# Mutating a minibinder against a bacterial lipocalin family protein

Target, a bacterial lipocalin family protein: MKKIVFLLLCILAFNCNASKDYNLITGTWHCGTWIVESSGKDLCNDEVMFNFNSDRTYKSQIGYISEQGTFEILNDQLICYPRDKMEIGVQINKLTNDTLEFTMSRSGRKEIMTLLKQ

Starting minibinder: GPPKRLRYFPYEPSKYDRVFADFFDEYEKKGEKVTLEEVEKLLDKIKELAKDDPNAPLIYEYYKETAFFYLANQ

Folding the sequences together gives this model.
Amino acid sequence: MKKIVFLLLCILAFNCNASKDYNLITGTWHCGTWIVESSGKDLCNDEVMFNFNSDRTYKSQIGYISEQGTFEILNDQLICYPRDKMEIGVQINKLTNDTLEFTMSRSGRKEIMTLLKQ
Amino acid sequence: GPPKRLRYFPYEPSKYDRVFADFFDEYEKKGEKVTLEEVEKLLDKIKELAKDDPNAPLIYEYYKETAFFYLANQ
């Protein structure tokens, strides 16, 4: 009896911690900066949007490129599973209620994207 | 089977990444804009390099999307 209650409390505690990141990332995000590290070029524009939902689904639009699928947050990584595409893992540098910054290797080039919540 | 993911985390660039990144880094180093014809040649190289990979269609589509993004945003 006590072992089962302890196990349930541990599960609830883990869910509460993970829940904070999922609550923070939930919403619609637009580009603040998008830097190619090697050159300092900023690729940011008004056609960049990310939407993360509480049901672990996401959508993204980058110009004409759209993706949708599921995502998960594991430690410092955001992992996206786009439908019919290869999975994408990025390192979260900052996640607050208004800012999401991550580092990715995009086709061999290191890029840093900073998104601002709508 | 072979890896099917483009997972960012400290990892060795793939052979496709190296071909792709070297191409665009060279144009940026020269201060030159890439043409559609040159992107098509790059994608042909990637298709040939991936010809025996079970994930070849996904590999090609990924690099094609990224290349055309760079072409449109230079």
């Amino acid at each position: 009896m006590k072992k089962i209650v302890f196990l349930l409390l541990c599960i609830l505690a883990f869910n509460c911690n993970a829940s904070k990141d999922y609550n923070l990332i939930t919403g619609t995000w637009h580009c603040g900066t998008w830097i190619v590290e090697s050159s300092g070029k900023d690729l940011c524009n008004d056609e960049v949007m990310f939407n993360f939902n509480s049901d672990r689904t996401y959508k993204s639009q980058i110009g004409y490129i759209s993706e949708q699928g599921t995502f998960e947050i594991l430690n410092d990584q955001l992992i996206c599973y786009p439908r019919d595409k290869m999975e994408i893992g990025v390192q979260i540098n900052k996640l607050t209620n208004d800012t999401l910054e991550f580092t990715m290797s995009r086709s061999g080039r290191k890029e840093i994207m900073t998104l601002l919540k709508q | 089977g072979p890896p099917k993911r483009l997972r960012y985390f400290p990892y060795e660039p793939s052979k496709y990444d190296r071909v792709f990144a070297d191409f665009f880094d060279e144009y940026e180093k020269k201060g030159e804009k890439v043409t559609l014809e040159e992107v098509e040649k790059l994608l042909d190289k990637i298709k040939e390099l991936a010809k025996d990979d079970p994930n070849a269609p996904l590999i090609y589509e990924y690099y094609k999307e990224t290349a055309f993004f760079y072409l449109a945003n230079q």

All structures and binding effects described here come from modelling, and none was measured in an experiment.

1. R5N+D17L was predicted to be very harmful relative to the starting design, the initial template. The binder's loop residue Arg5 had formed a salt bridge with target Glu87, while Asp17 in helix 1 had hydrogen-bonded to the backbone of target Gly108. Asparagine lacks the charge and leucine the polar group for these roles. The mutant could not be placed reliably, and neither mutation could be blamed separately.

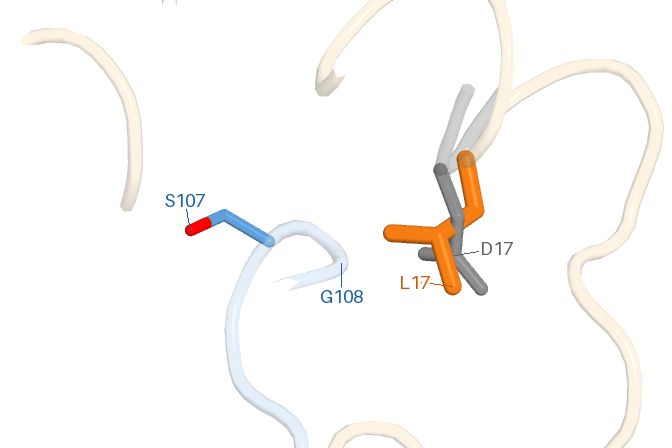
D17L near target Ser107 and Gly108, with the old side chain in gray, the new one in orange and target residues in blue. Here and below, any dashes link polar atoms that lie close in one sampled model; the description keeps to bonds found in a majority of the models.

2. N73Q scored about level with the template, which was retained. Asn73, in helix 3, had hydrogen-bonded through its backbone to target Lys41, whereas the longer glutamine only grazed target Leu43 and Asn45. The binder's loop gained bonds to target Gln77 and Gly89 but lost the salt bridge from its Arg7 to target Glu87, changes that may have cancelled out.

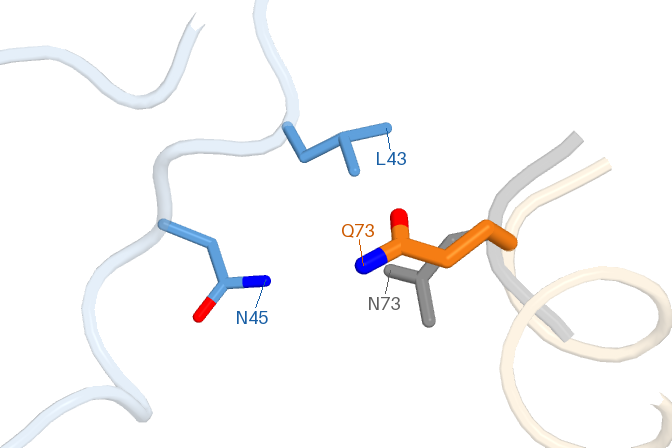
N73Q with target Leu43 and Asn45.

3. For L6E+Y8L+D17W, the predicted effect was strongly negative. In the binder's loop, Leu6 had rested against target Met86 and Tyr8 against target Ser105. The mutations put a charge in place of a hydrophobic contact, removed an aromatic ring and swapped the small acid at 17 for a bulky indole. With no dependable model of the complex, the cause remained uncertain.

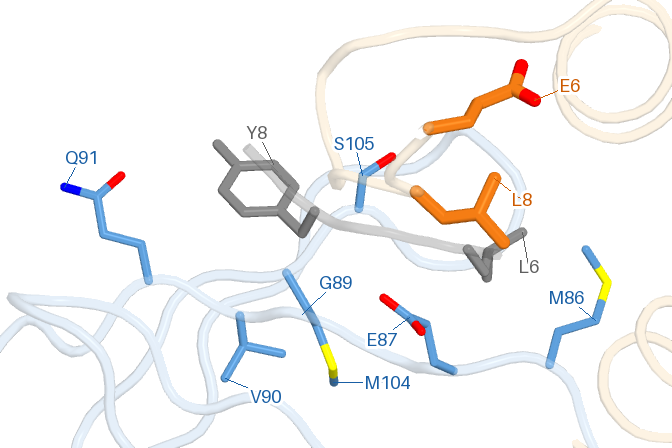
Y8L and L6E laid onto the earlier design's pose, near target Met86, Glu87, Gly89 and Ser105.

4. D17N+F20L+E28R badly underperformed in silico. Along helix 1, Asp17 and Phe20 had packed against target Ser107, and Glu28 had paired with target Arg109. Arginine at 28 would face a like charge, and the loss of Asp17's charge or Phe20's ring could have added to the cost. No convincing binding arrangement emerged to test these ideas.

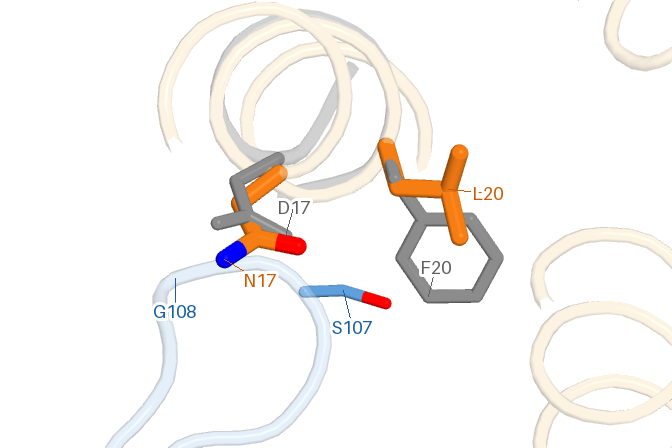
D17N and F20L with target Ser107 and Gly108.

5. Y8N+D17L also scored far below the template, and its position on the target was unresolved. The mutations removed the ring that had lain against target Ser105 and the carboxylate beside target Gly108. Every mutant so far without a reliable pose had replaced the binder's Asp17, which cast suspicion on that change without isolating it.

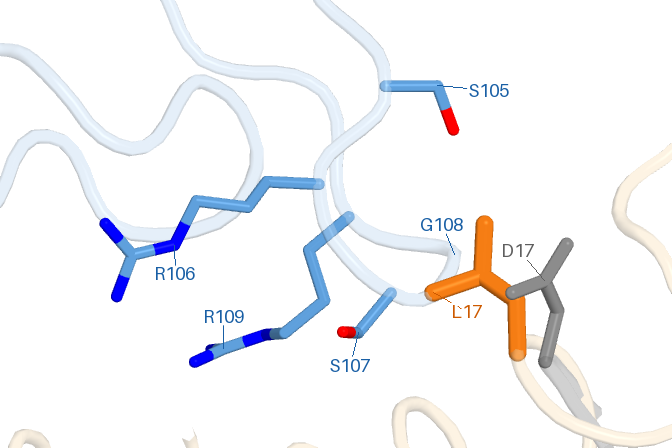
D17L laid onto the earlier design's pose, beside target residues Ser105 to Arg109.

6. L6Y+Y8W+Y63F was predicted to be harmless but offered no gain, so it was not kept. Tyr6 exchanged target Met86 for Ile79, Glu87 and Gly89, and Trp8 reached a largely hydrophobic patch including target Phe50, Ile62, Val90 and Met104. The binder's Arg7 switched its salt bridge from target Glu87 to Glu67. In helix 3, Phe63 met target Ser107 as tyrosine had. The loop apparently accommodated larger rings by rearranging.

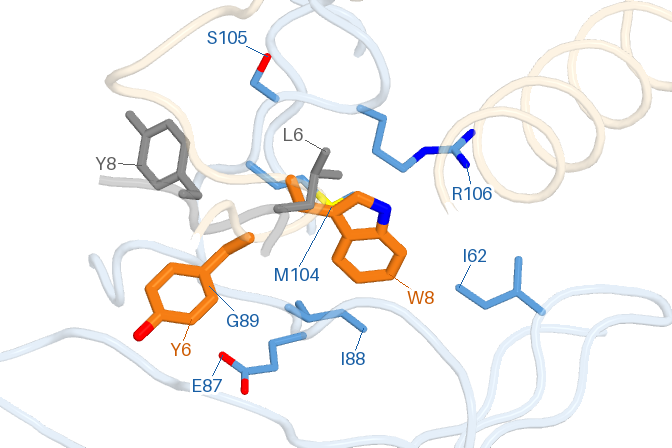
Y8W and L6Y near target Ile62, Glu87, Ile88 and Met104, with the old binder laid onto the new pose.

7. R5M+Y8L outperformed the template in silico and replaced it. Met5 gave up arginine's salt bridge with target Glu87 and settled against target Met86, a reasonable hydrophobic partner. Leu8 lay against target Gln77 and Gly89 instead of Ser105. The binder's Tyr11 and Glu28 gained hydrogen bonds to target Ser105 and Ser38, respectively, while its Tyr62 lost one to target Ser107. The benefit may have come from reseating the loop. Y8L had also appeared in mutant 3, so it was evidently tolerable in a different combination.

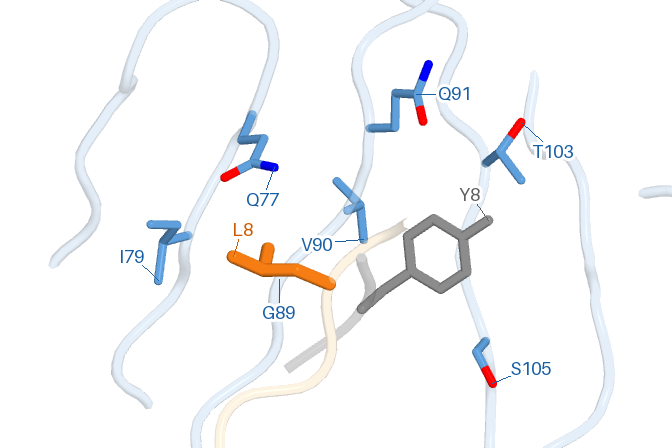
Y8L with target Gln77, Ile79, Gly89 and Ser105.

8. T66N was predicted to be helpful and was carried into the template. Thr66, in helix 3, had packed against target Arg106 and Ser107, hydrogen-bonding only to the serine. Asparagine bonded to both, probably because its amide reaches farther and can both donate and accept. The binder's Tyr70 also came to rest on target Arg106. The gain came despite the binder's Asp17 losing its bond to the target Gly108 backbone.

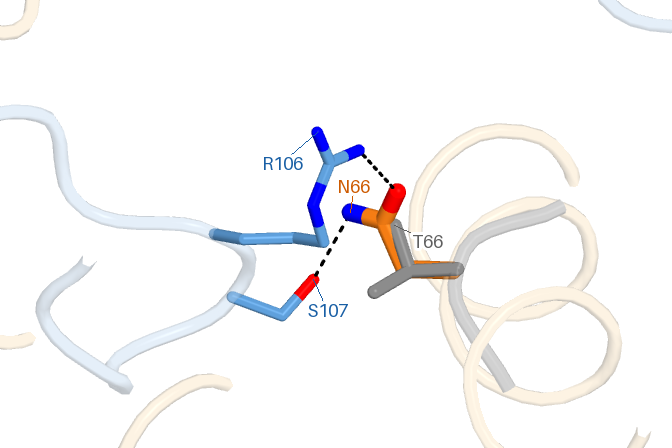
T66N with target Arg106 and Ser107.

9. F9Y made no appreciable predicted difference and was set aside. The binder's loop residue Phe9 had touched target Gln91, Thr103, Met104 and Lys110, with a backbone hydrogen bond to target Gln77. Tyrosine kept only the Lys110 contact. That so much could go at no evident cost suggested that these interactions contributed little.

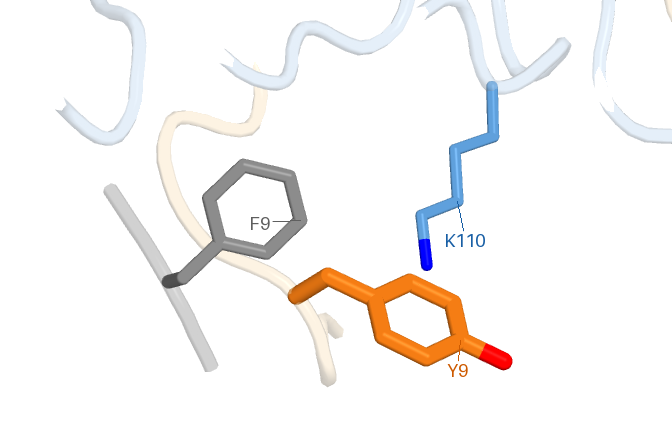
F9Y beside target Lys110, with the old binder laid onto the new pose.

10. The predicted effect of Y62W was negative. Tyr62, in helix 3, had packed against target Met86 and Ser107 and hydrogen-bonded to the serine's backbone. Tryptophan stayed on Met86 but bonded to the serine's side chain instead and no longer packed against it. The phenol's shape and hydroxyl position seemed to suit this site better than the larger indole.

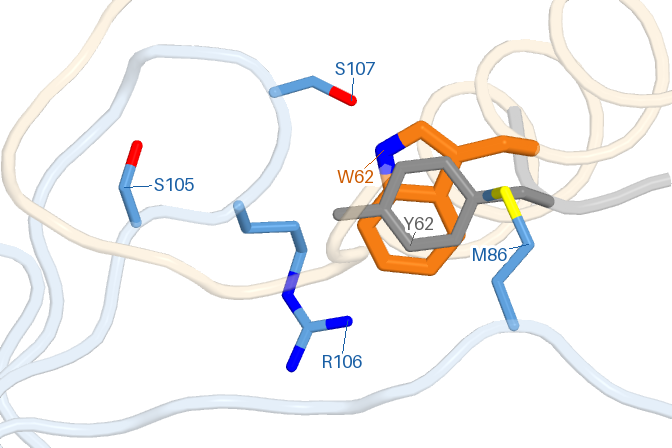
Y62W with target Met86 and Ser105 to Ser107.

11. E65D scored below the template. Glu65, in helix 3, had lain against target Ile65 and formed a salt bridge with target Lys85, despite the like charge of target Glu67 nearby. Aspartate only brushed Tyr64, Ile65 and Lys85 on the target, and the binder's Phe69 lost contact with target Arg106. The charge was unchanged, so the missing methylene probably cost necessary reach.

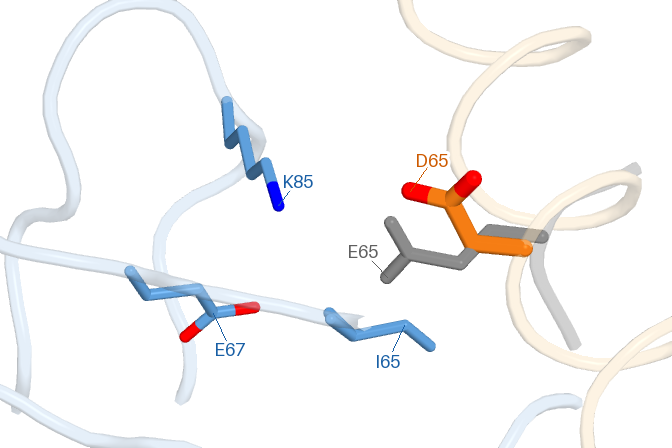
E65D with target Ile65, Glu67 and Lys85.

12. L6V+D17E fell far short of the template in silico. Val6, like the leucine before it, hardly met the target, and Glu17 packed against target Ser107 and Gly108 much as aspartate had. The binder's terminal Gln74 lost a backbone hydrogen bond to target Lys41. These modest changes did not explain so large a drop.

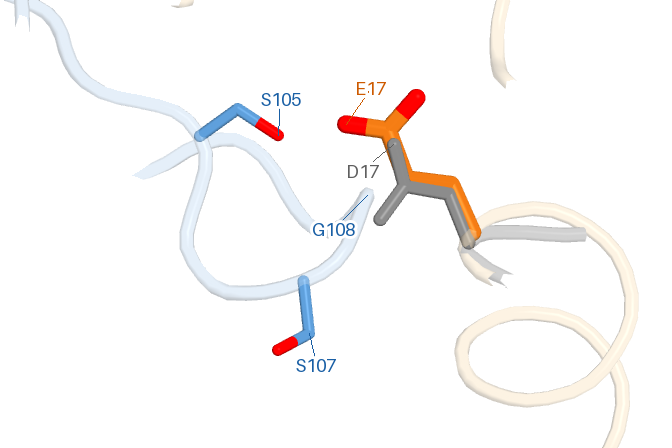
D17E with target Ser105, Ser107 and Gly108.

13. F9P+L58K was predicted to be harmful. Pro9 retained only target Gln91 among phenylalanine's partners and lost the backbone bond to target Gln77. In helix 3, Leu58 had packed against target Lys85 and Met86, whereas lysine merely skimmed target Asp84 and Met86. Since Phe9's contacts had seemed dispensable in mutant 9, putting a charge at 58, close to a target lysine, was the likelier cause.

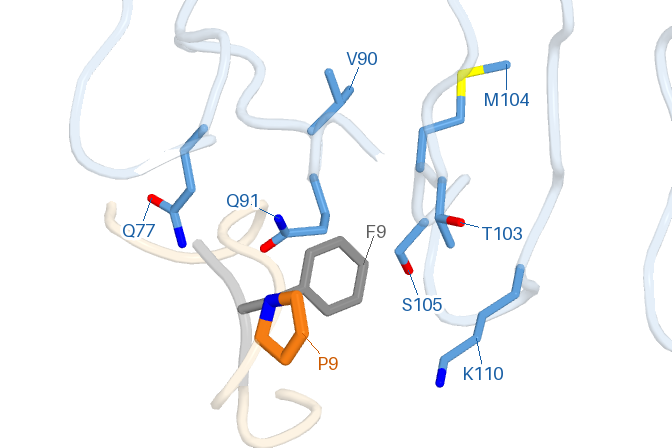
F9P near target Gln77, Gln91, Thr103, Met104 and Lys110.

14. With E28Q+E65D, the predicted effect was sharply negative. The binder's Glu28 had hydrogen-bonded to target Ser38 and Ser39 and formed a salt bridge with target Arg109. Glutamine could hydrogen-bond to Ser38 and Arg109 but lacked the charge pairing, and Asp65 again made only glancing contact with target Lys85. The drop exceeded that of E65D alone, suggesting that the charge at 28 mattered too.

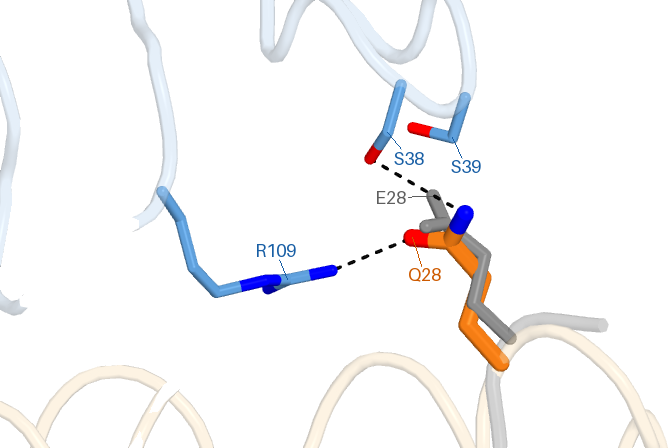
E28Q with target Ser38, Ser39 and Arg109.

15. Y11R+D17E+F20V scored well below the template. Position 11, in the binder's loop, had no stable target contact before or after. Glu17 kept target Gly108 but left Ser107, which the smaller Val20 still touched, now joined by the binder's Phe24. The binder's Tyr62 and Asn66 both lost their hydrogen bonds to that serine. Changes in helix 1 may thus have disturbed how helix 3 held the same target loop.

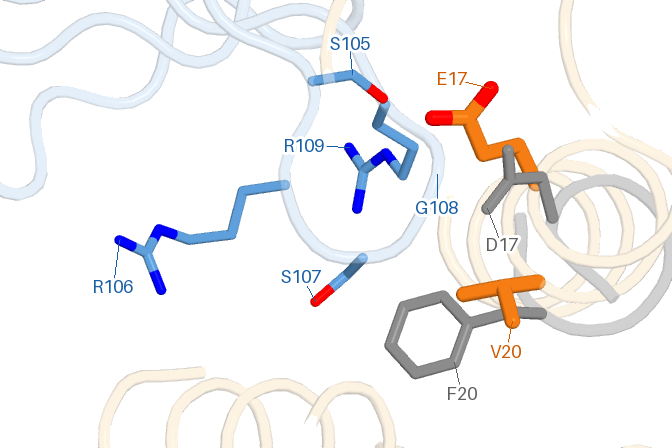
D17E and F20V beside target residues Ser105 to Arg109.

16. A21L+E28D underperformed in silico. In helix 1, Leu21 added target Arg109 to alanine's contact with target Gly108. Asp28 preserved the salt bridge with Arg109 but lost the packing and hydrogen bonds at target Ser38 and Ser39. The shorter acid probably could not serve both sites, although the extra bulk at 21 may also have contributed.

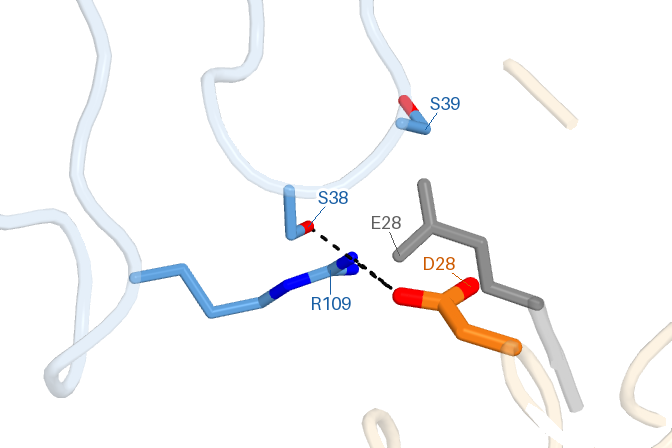
E28D with target Ser38, Ser39 and Arg109.

17. L8N+F9P+Y63H scored above the template and took its place. Asn8 lay against target Met104 instead of Gln77 and Ile79, while Pro9 only lightly touched target Gly89 and Ser105. His63 kept tyrosine's packing on target Ser107 and added a hydrogen bond to it, and the binder's Tyr62 gained one to the target Ser105 backbone. Richer polar contact with this segment was a plausible explanation, but no mutation was isolated. Asn8 and Pro9 had appeared in mutants 5 and 13, strengthening the suspicion that D17L and L58K were responsible there.

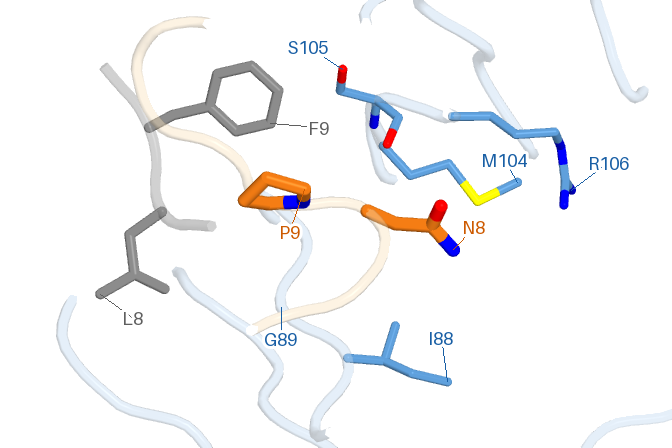
F9P and L8N near target Gly89, Met104 and Ser105, with the old binder laid onto the new pose.

18. A21S+E28H+N66D was predicted to be harmful. Ser21 touched target Arg109 as well as Gly108, and Asp66 formed a salt bridge with target Arg106 while still bonding to Ser107. His28, however, kept only packing on target Ser39, giving up glutamate's hydrogen bonds and its salt bridge with target Arg109. The binder's Tyr62 also lost its bonds to the target backbone. These losses probably outweighed the new charge pair.

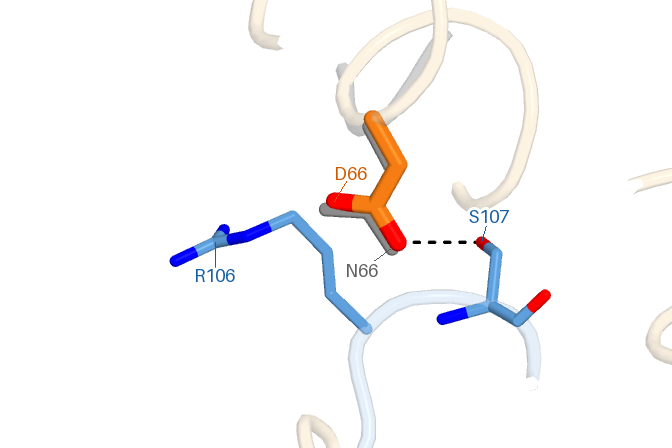
N66D with target Arg106 and Ser107.

Mutant 17 was the best design overall and scored far above the start in silico. Relative to the starting sequence, it carried R5M+Y8N+F9P+Y63H+T66N.

Final minibinder: GPPKMLRNPPYEPSKYDRVFADFFDEYEKKGEKVTLEEVEKLLDKIKELAKDDPNAPLIYEYHKENAFFYLANQ

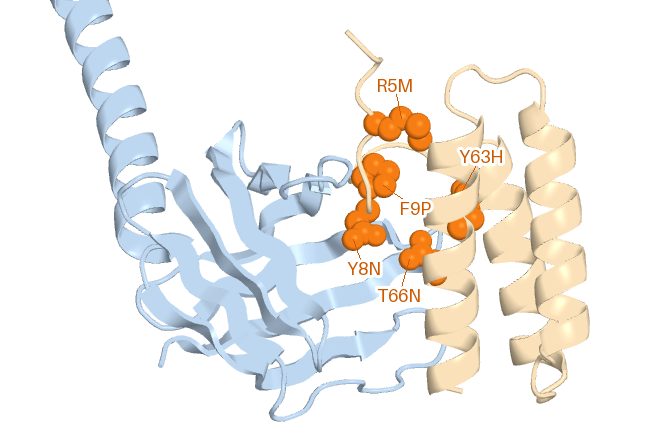
The whole final complex, with the target in pale blue, the binder in pale orange and the side chains that differ from the start as orange spheres.

The predictions favored a binder that surrounds the target segment from Ser105 to Arg109. In helix 3, this meant tyrosine at 62 to bond to the target backbone, histidine at 63 beside target Ser107, and asparagine at 66 to bond to target Arg106 and Ser107. Of these mutations, only T66N showed its benefit alone. The binder's Phe69 and Tyr70 added aromatic packing around target Arg106 but were never varied.

In helix 1, the models favored keeping Asp17, Phe20 and a small Ala21 against target Ser107 and Gly108, and Glu28 between target Arg109, Ser38 and Ser39. Every mutant that replaced Asp17 or Glu28 scored lower, though each also carried other mutations. Near target Lys85 and Met86, the preferred binder residues were a hydrophobic Leu58 and a full-length Glu65. The binder's N-terminal loop was more permissive, and its best version placed Met5 on target Met86 and paired Arg7 with target Glu67.

The predictions argued against shortening the binder's glutamates at 28 and 65, removing the negative charge at 28, putting tryptophan at 62 and, more tentatively, placing lysine at 58. Bulkier loop residues brought extra contacts but no predicted gain.